Client: The target is a DUF934 domain-containing protein from Pseudomonadota.

Target sequence: MSVLIRDGRVVDNLWPLLPEEEGAAAPLPAAGRILLHLPRWLEESRNPQRAACGVWLQPHEDPELLVPDLPTLPVIALSFPVFTDGRAYSQARLLRQRHGFQGELRAVGDVLRDQLSAMARCGFDAFLLRADQSPEAALAALGGGPRPPWPRWP

Starting minibinder: MDEVEKNFYNFLLHFLLSNGFPLEEIPLDPPDEEELKKIKEKVKEFDIKKMYESLDEESLKSIFKGEEDKSLEELKKELEKKVEKFLQ

Backbone model:
């Protein structure tokens, strides 16, 4: 079972993804707190219930499409299909450094404890761990040790 | 960059960030030729062999989309060739 880490704690996963195979037919929940894939997000541009939803981006999708909405977006999830795919790091840096996104930036997919510090450096502040990862080891990797184990760049 | 070059750059980005490469020296947009030259010079300072030895099958298959019928050993050897060519 996948575990969500935010602010150095295990927390309830309040923002489930609306599955895309159900996508266009399913109504948005009145209370929101759901993530939409980008195509569904764009389809709902005139639906006032979209304002309470977040967005889930695939790594090939351009975060620039979200720029008009960034001041009010509560959650953006960025996908790692495999842990070695660096595209989501670039998406996160664009959202934080160029566009000043201040909402929750969530890493999803192939999220391993050993990558959490690199993700945090790029602006992620929430981590949906892959189901086989220990939450305790992940918390330790983010802030439990007195020194990072990585070599310093000269 | 073509699709394989993009996939390799994305893998290289993961490797650099996981090993403490300075974030401020990685461009926000795809690098131009001068920026890429700087990255290449810094990558030569790493123990690149450790990068190959830690990869799992899923990661290698993602880098080499369309070449999934090659063995794990063949994919690792192909990656080593790409890194060596990149560093020249």
């Amino acid at each position: 079972m996948s575990v969500l880490i935010r602010d150095g704690r295990v927390v309830d996963n309040l923002w489930p993804l609306l599955p895309e195979e159900e996508g266009a037919a399913a109504p948005l929940p009145a209370a929101g707190r759901i993530l939409l894939h980008l195509p569904r997000w764009l389809e709902e541009s005139r639906n006032p219930q979209r304002a309470a939803c977040g967005v889930w981006l695939q790594p090939h999708e351009d975060p620039e499409l979200l720029v008009p909405d960034l001041p009010t977006l509560p959650v953006i999830a960025l996908s790692f299909p495999v842990f070695t795919d660096g595209r989501a790091y670039s998406q996160a840096r664009l959202l934080r450094q160029r566009h000043g996104f201040q909402g929750e930036l969530r890493a999803v997919g192939d999220v391993l404890r050993d990558q959490l510090s690199a993700m945090a450096r790029c602006g992620f502040d929430a981590f949906l761990l892959r189901a086989d990862q220990s939450p305790e080891a992940a918390l330790a990797a983010l802030g439990g040790g007195p020194r990072p184990p990585w070599p310093r760049w000269p | 960059m073509d699709e394989v070059e993009k996939n390799f750059y994305n893998f290289l980005l993961h490797f650099l960030l996981s090993n403490g490469f300075p974030l401020e020296e990685i461009p926000l947009d795809p690098p131009d030729e001068e920026e890429l030259k700087k990255i290449k010079e810094k990558v030569k300072e790493f123990d690149i062999k450790k990068m190959y030895e830690s990869l799992d099958e899923e990661s290698l298959k993602s880098i080499f989309k369309g070449e999934e019928d090659k063995s794990l050993e063949e994919l690792k050897k192909e990656l080593e060739k790409k890194v060596e060519k990149f560093l020249q």

Consultant: All structures and binding effects here are computed, not measured.

Client: The first mutant has two binder edits, Leu16 to Gly in helix 1 and Leu55 to Phe in a loop. Leu16 has no steady target contact, and Leu55 grazes the target's Thr84. How do they affect complex formation?

Consultant: It is predicted to be disfavoured, so the starting design remains the current lead. Phe55 reaches the target's Asp114, but the binder shifts. Despite new contacts nearby, its Asn10 and His14 lose hydrogen bonds to the target's backbone. Glycine may loosen the helix, or phenylalanine may need more room.

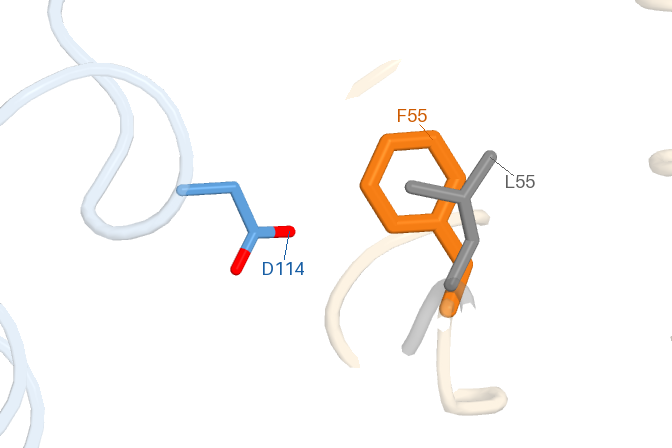
Leu55 to Phe near the target's Asp114, with the old binder overlaid on the new pose: old side chain gray, new orange, target residues blue. Each close-up shows one of several predicted models, with close polar atoms joined by dashes; the text goes by what most predictions agree on, which may be fewer bonds.

Client: Binder Ser62, in helix 4, rests against the target's Val82. Does Ser62 to Phe bring stronger binding?

Consultant: Yes, stronger binding is predicted, and this mutant becomes the current lead. Phe62 keeps the Val82 contact and adds the target's Asp85. The ring probably covers loop surface that serine is too small to reach.

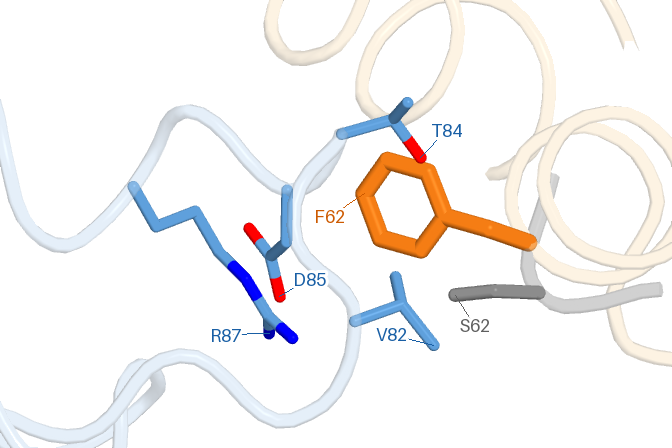
Ser62 to Phe, with the target's Val82, Thr84, Asp85 and Arg87.

Client: His14, in binder helix 1, lies against the target's Phe83 and Thr84, and hydrogen-bonds to Gln115 and the Phe83 backbone. Does His14 to Gln weaken binding?

Consultant: No, predicted binding looks about the same, and the current lead stays. Gln14 touches the target's Thr84 and Tyr89 but makes neither hydrogen bond, and binder Ser18 loses its bond to Gln115. The Tyr89 contact may offset these losses.

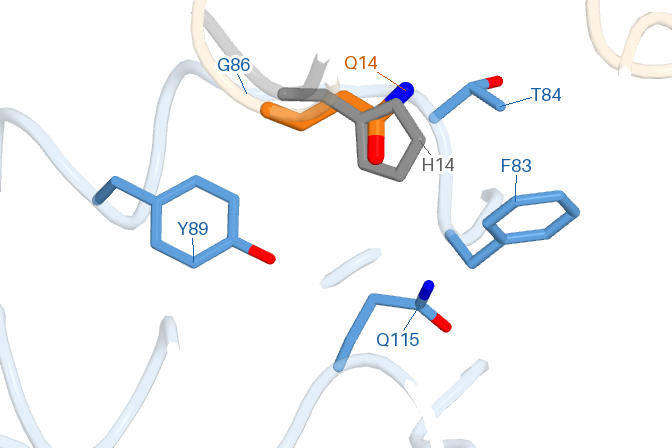
His14 to Gln, with the target's Phe83, Thr84, Tyr89 and Gln115.

Client: What does His14 to Asn, replacing that same histidine, do to complex formation?

Consultant: It is predicted to be disfavoured, so His14 is kept. Asn14 touches the target's Thr84 and Tyr89 and hydrogen-bonds to Tyr89 and Gln115, but Phe83 is released and binder Leu17 leaves the target's Cys122. Since glutamine is tolerated, asparagine may simply be too short to fill the site.

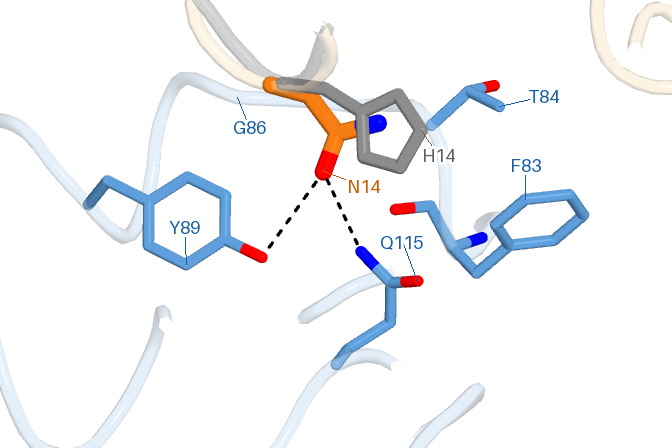
His14 to Asn, with the target's Phe83, Thr84, Tyr89 and Gln115.

Client: Leu13, also in binder helix 1, only brushes the target's Gly86 and Ser90. Does Leu13 to Ser bind more strongly than the current lead?

Consultant: No, predicted binding weakens greatly, and the edit is dropped. The mutant cannot be placed reliably on the target. Such light contacts hardly explain that; perhaps a nonpolar side chain here supports the binder's own fold.

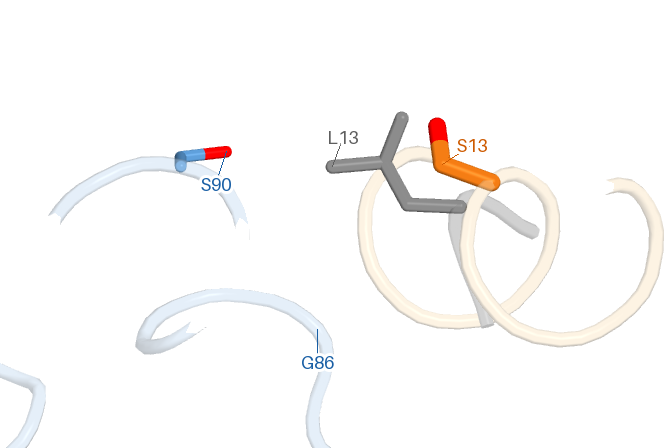
Leu13 to Ser, with the target's Gly86 and Ser90.

Client: Leu28, in the binder loop after helix 1, leans on the target's Arg93 and Gln97. Does Leu28 to Asn weaken binding?

Consultant: Yes, by a large margin in the prediction, so Leu28 stays. Asn28 hydrogen-bonds to Arg93, but the packing disappears, as does the backbone bond from binder Pro27 to that arginine. Leucine probably covers the carbon stems of these long polar side chains, which a small amide does poorly.

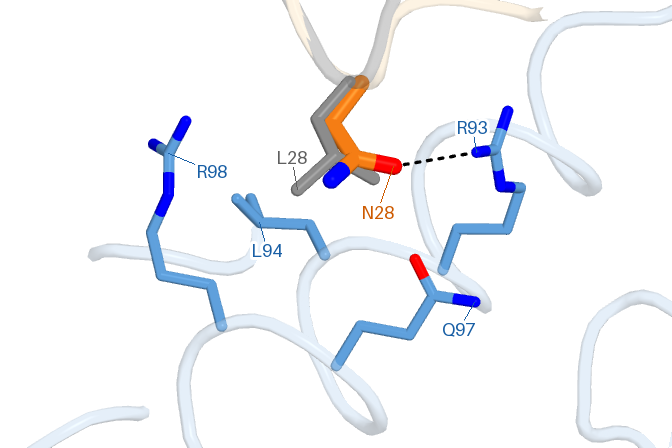
Leu28 to Asn, with the target's Arg93, Leu94, Gln97 and Arg98.

Client: Take Ile26 to Phe together with Leu28 to Phe. Binder Ile26 touches the target's Arg93 and bonds to it through the backbone, while Leu28 contacts Arg93 and Gln97. What happens to complex formation?

Consultant: It is predicted to be strongly disfavoured, and neither edit is kept. Phe26 retains only the backbone bond. Phe28 keeps both contacts and adds the target's Trp153. Elsewhere, binder Leu23 gains the target's Arg121, while binder Phe11 leaves Thr84. Two rings may crowd the loop, though neither can be blamed individually.

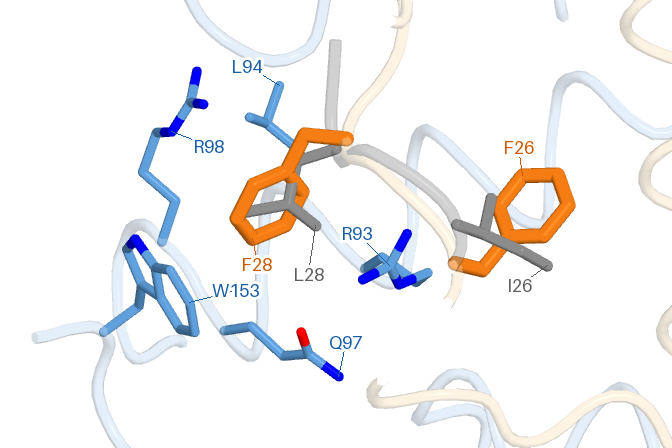
Ile26 to Phe and Leu28 to Phe, with the target's Arg93, Leu94, Gln97, Arg98 and Trp153.

Client: Between them, binder Pro27 makes a backbone hydrogen bond to the target's Arg93. Does Pro27 to Met strengthen binding?

Consultant: No, predicted binding is far weaker, with no trustworthy pose, so Pro27 stays. Methionine offers the same backbone carbonyl, but proline restricts the chain and may hold this loop in the shape Arg93 needs.

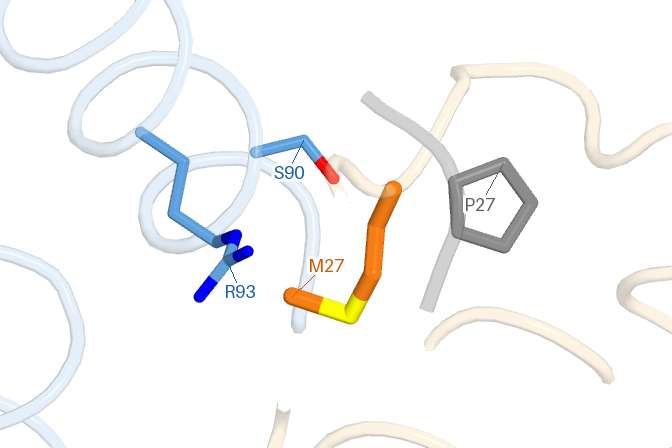
Pro27 to Met, with the target's Ser90 and Arg93.

Client: Asn10, in binder helix 1, sits against the target's Gly86 and Arg87, with a backbone-to-backbone hydrogen bond to Gly86. Does Asn10 to His weaken binding?

Consultant: No, predicted binding is essentially unaffected, and the current lead stands. His10 makes the same contacts. The hydrogen bond uses no side-chain atoms, which probably explains the tolerance.

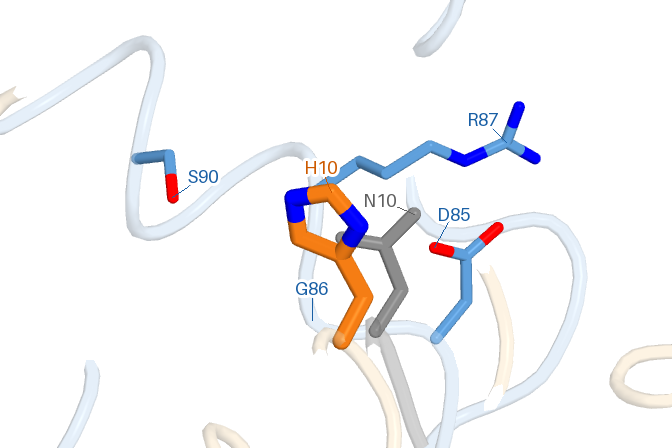
Asn10 to His, with the target's Asp85, Gly86, Arg87 and Ser90.

Client: Binder Ser18, in helix 1, hydrogen-bonds to the target's Gln115, and binder Asp56, in a loop, skims the target's Phe83. How do Ser18 to Val and Asp56 to Glu together affect complex formation?

Consultant: They are predicted to leave it about the same, and neither is carried forward. Val18 rests on Gln115, while Glu56 remains marginal at Phe83. Packing may substitute for the hydrogen bond, although opposing effects of the two edits could also cancel.

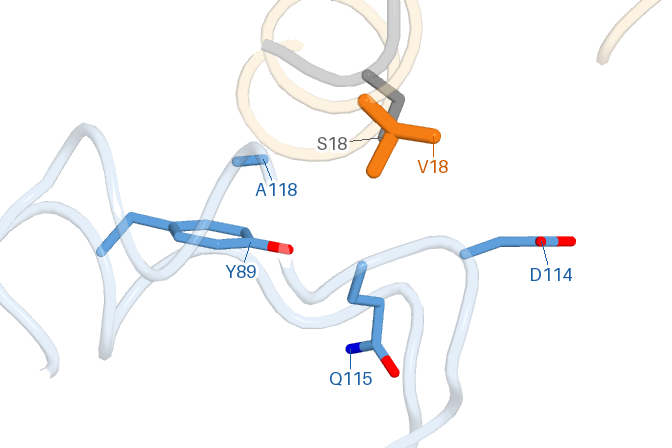
Ser18 to Val, with the target's Tyr89, Asp114, Gln115 and Ala118.

Client: Binder loop residue Asp29 forms a salt bridge with the target's Arg98, and binder Phe62 covers the target's Val82 and Asp85. Do Asp29 to Asn and Phe62 to Tyr together give stronger binding?

Consultant: No, binding is predicted to weaken, so both are dropped. Tyr62 keeps its packing and adds a hydrogen bond to Asp85, while Asn29 has only a hydrogen bond to Arg98. The lost charge pairing is a plausible cause, but this mutant cannot separate the edits.

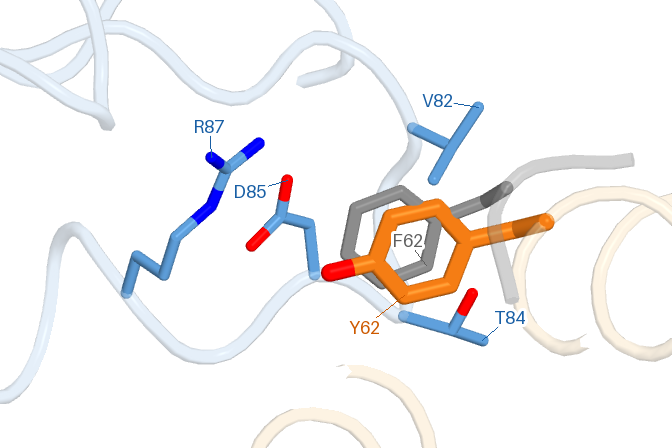
Phe62 to Tyr, with the target's Val82, Thr84, Asp85 and Arg87.

Client: Phe21, in the loop after binder helix 1, bonds through its backbone to the target's Arg121. Does Phe21 to Asp weaken binding?

Consultant: Yes, severely in the prediction, and Phe21 stays. No dependable pose emerges. The phenyl ring has no evident target contact to lose, so I suspect that a charge here disturbs the binder's own packing or loop shape.

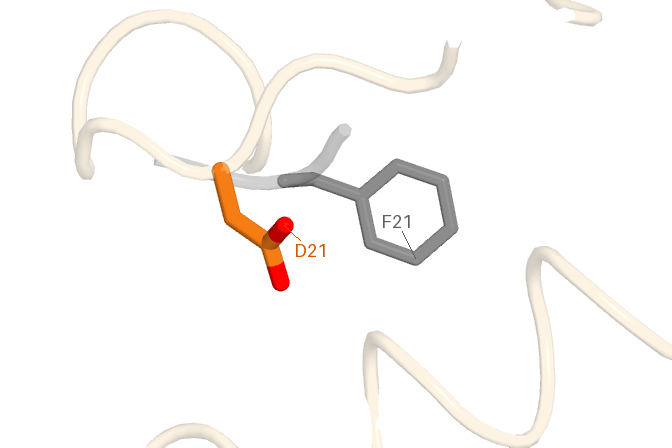
Phe21 to Asp, with no target residue near enough to draw.

Client: Binder Leu13 lightly touches the target's Gly86 and Ser90. Binder Leu23, in the loop, lies on the target's Arg93 and makes a backbone bond to it. What do Leu13 to Val and Leu23 to Val together do to complex formation?

Consultant: It is predicted to be favoured, making this mutant the current lead. Val13 meets the target's Tyr89. Val23 keeps both Arg93 interactions and adds the target's Arg121 and Cys122. Binder Ser18 loses its Gln115 bond, and binder Ile26 stops packing on Arg93. The shorter, still nonpolar side chains may let the binder settle closer, but the credit belongs to the pair.

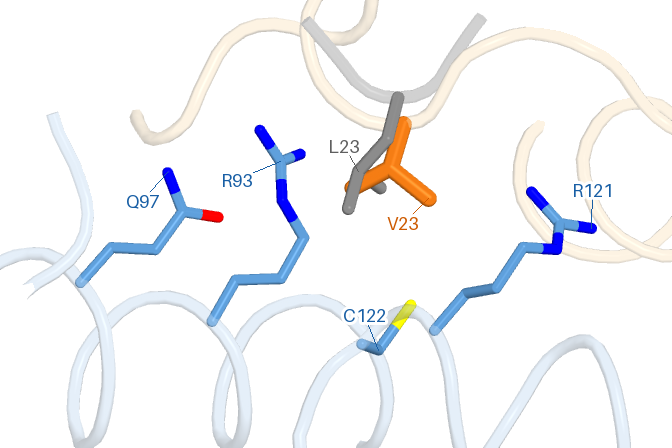
Leu23 to Val, with the target's Arg93, Gln97, Arg121 and Cys122.

Client: Binder Asp29 still pairs with the target's Arg98. Does Asp29 to Asn alone bind more strongly than the current lead?

Consultant: No, weaker binding is predicted, so Asp29 is retained. The salt bridge again becomes a neutral hydrogen bond. Binder His14 and Ser18 gain bonds to the target's Gln115, though His14 stops packing against it. With the edit isolated, the negative charge appears to matter.

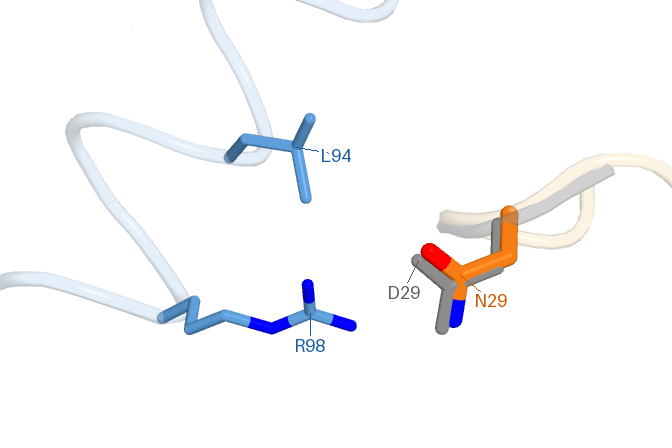
Asp29 to Asn, with the target's Leu94 and Arg98.

Client: Binder Phe21 still has its backbone bond to the target's Arg121. Does Phe21 to Val weaken binding?

Consultant: No, it is predicted to strengthen it, and this becomes the current lead. Val21 keeps that bond. Binder Val13 leaves the target's Tyr89, and binder Lys65 no longer sits near the similarly charged Arg87 of the target. Reduced repulsion may help, but the contacts at position 21 don't explain the gain. Given the aspartate result, a compact nonpolar residue may suit the loop.

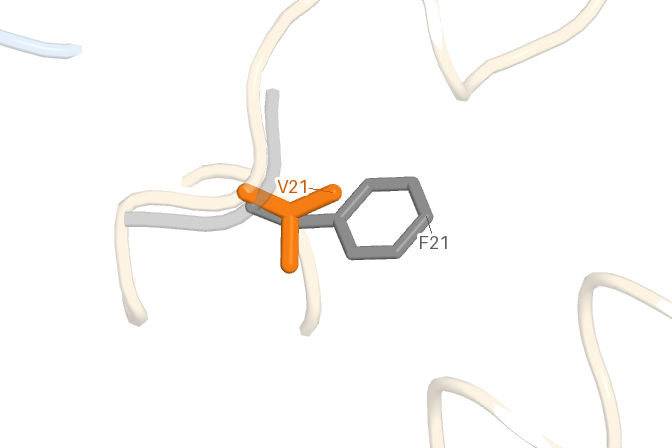
Phe21 to Val, with no target residue near enough to draw.

Client: Which design is best overall?

Consultant: That one, carrying Leu13 to Val, Phe21 to Val, Leu23 to Val and Ser62 to Phe. It is predicted to bind far better than the starting design, with a confidently modelled interface.

Final sequence: MDEVEKNFYNFLVHFLLSNGVPVEEIPLDPPDEEELKKIKEKVKEFDIKKMYESLDEESLKFIFKGEEDKSLEELKKELEKKVEKFLQ

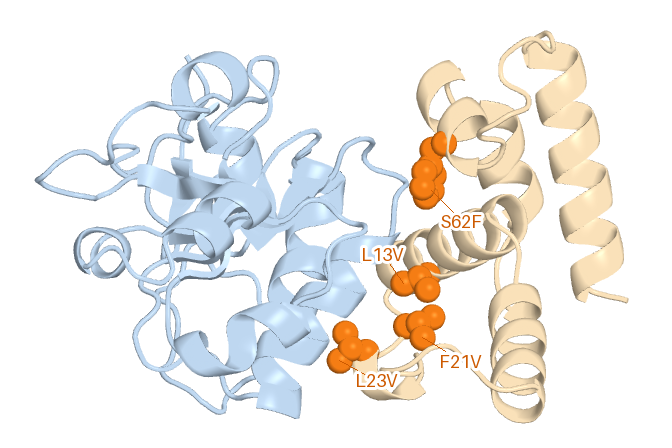
The final complex, with the target pale blue, the binder pale orange and the changed side chains as orange spheres.

Client: What does this target want from a binder?

Consultant: The predictions favour covering the target's loop from Val82 to Asp85 with a phenylalanine at binder position 62, alongside Ser59, which hydrogen-bonds to Thr84. In binder helix 1, position 10 bonds to the target's Gly86 backbone and accepts Asn or His, position 14 suits His or Gln, and Leu17 lies on the target's Tyr89 and Cys122.

The target's arginines hold the binder loop. Arg121 and Arg93 bond to its backbone, and the predictions favour Val21, Val23 together with Val13, proline at 27, leucine at 28 against Arg93, and a negative charge at 29 facing Arg98.

They argue against Ser13, Asn14, Asp21, Met27, Asn28 and Asn29 in the binder, as well as paired phenylalanines at 26 and 28, or Gly16 with Phe55. Extra hydrogen bonds alone are a poor guide here, and residues that scarcely touch the target can still matter greatly to predicted binding.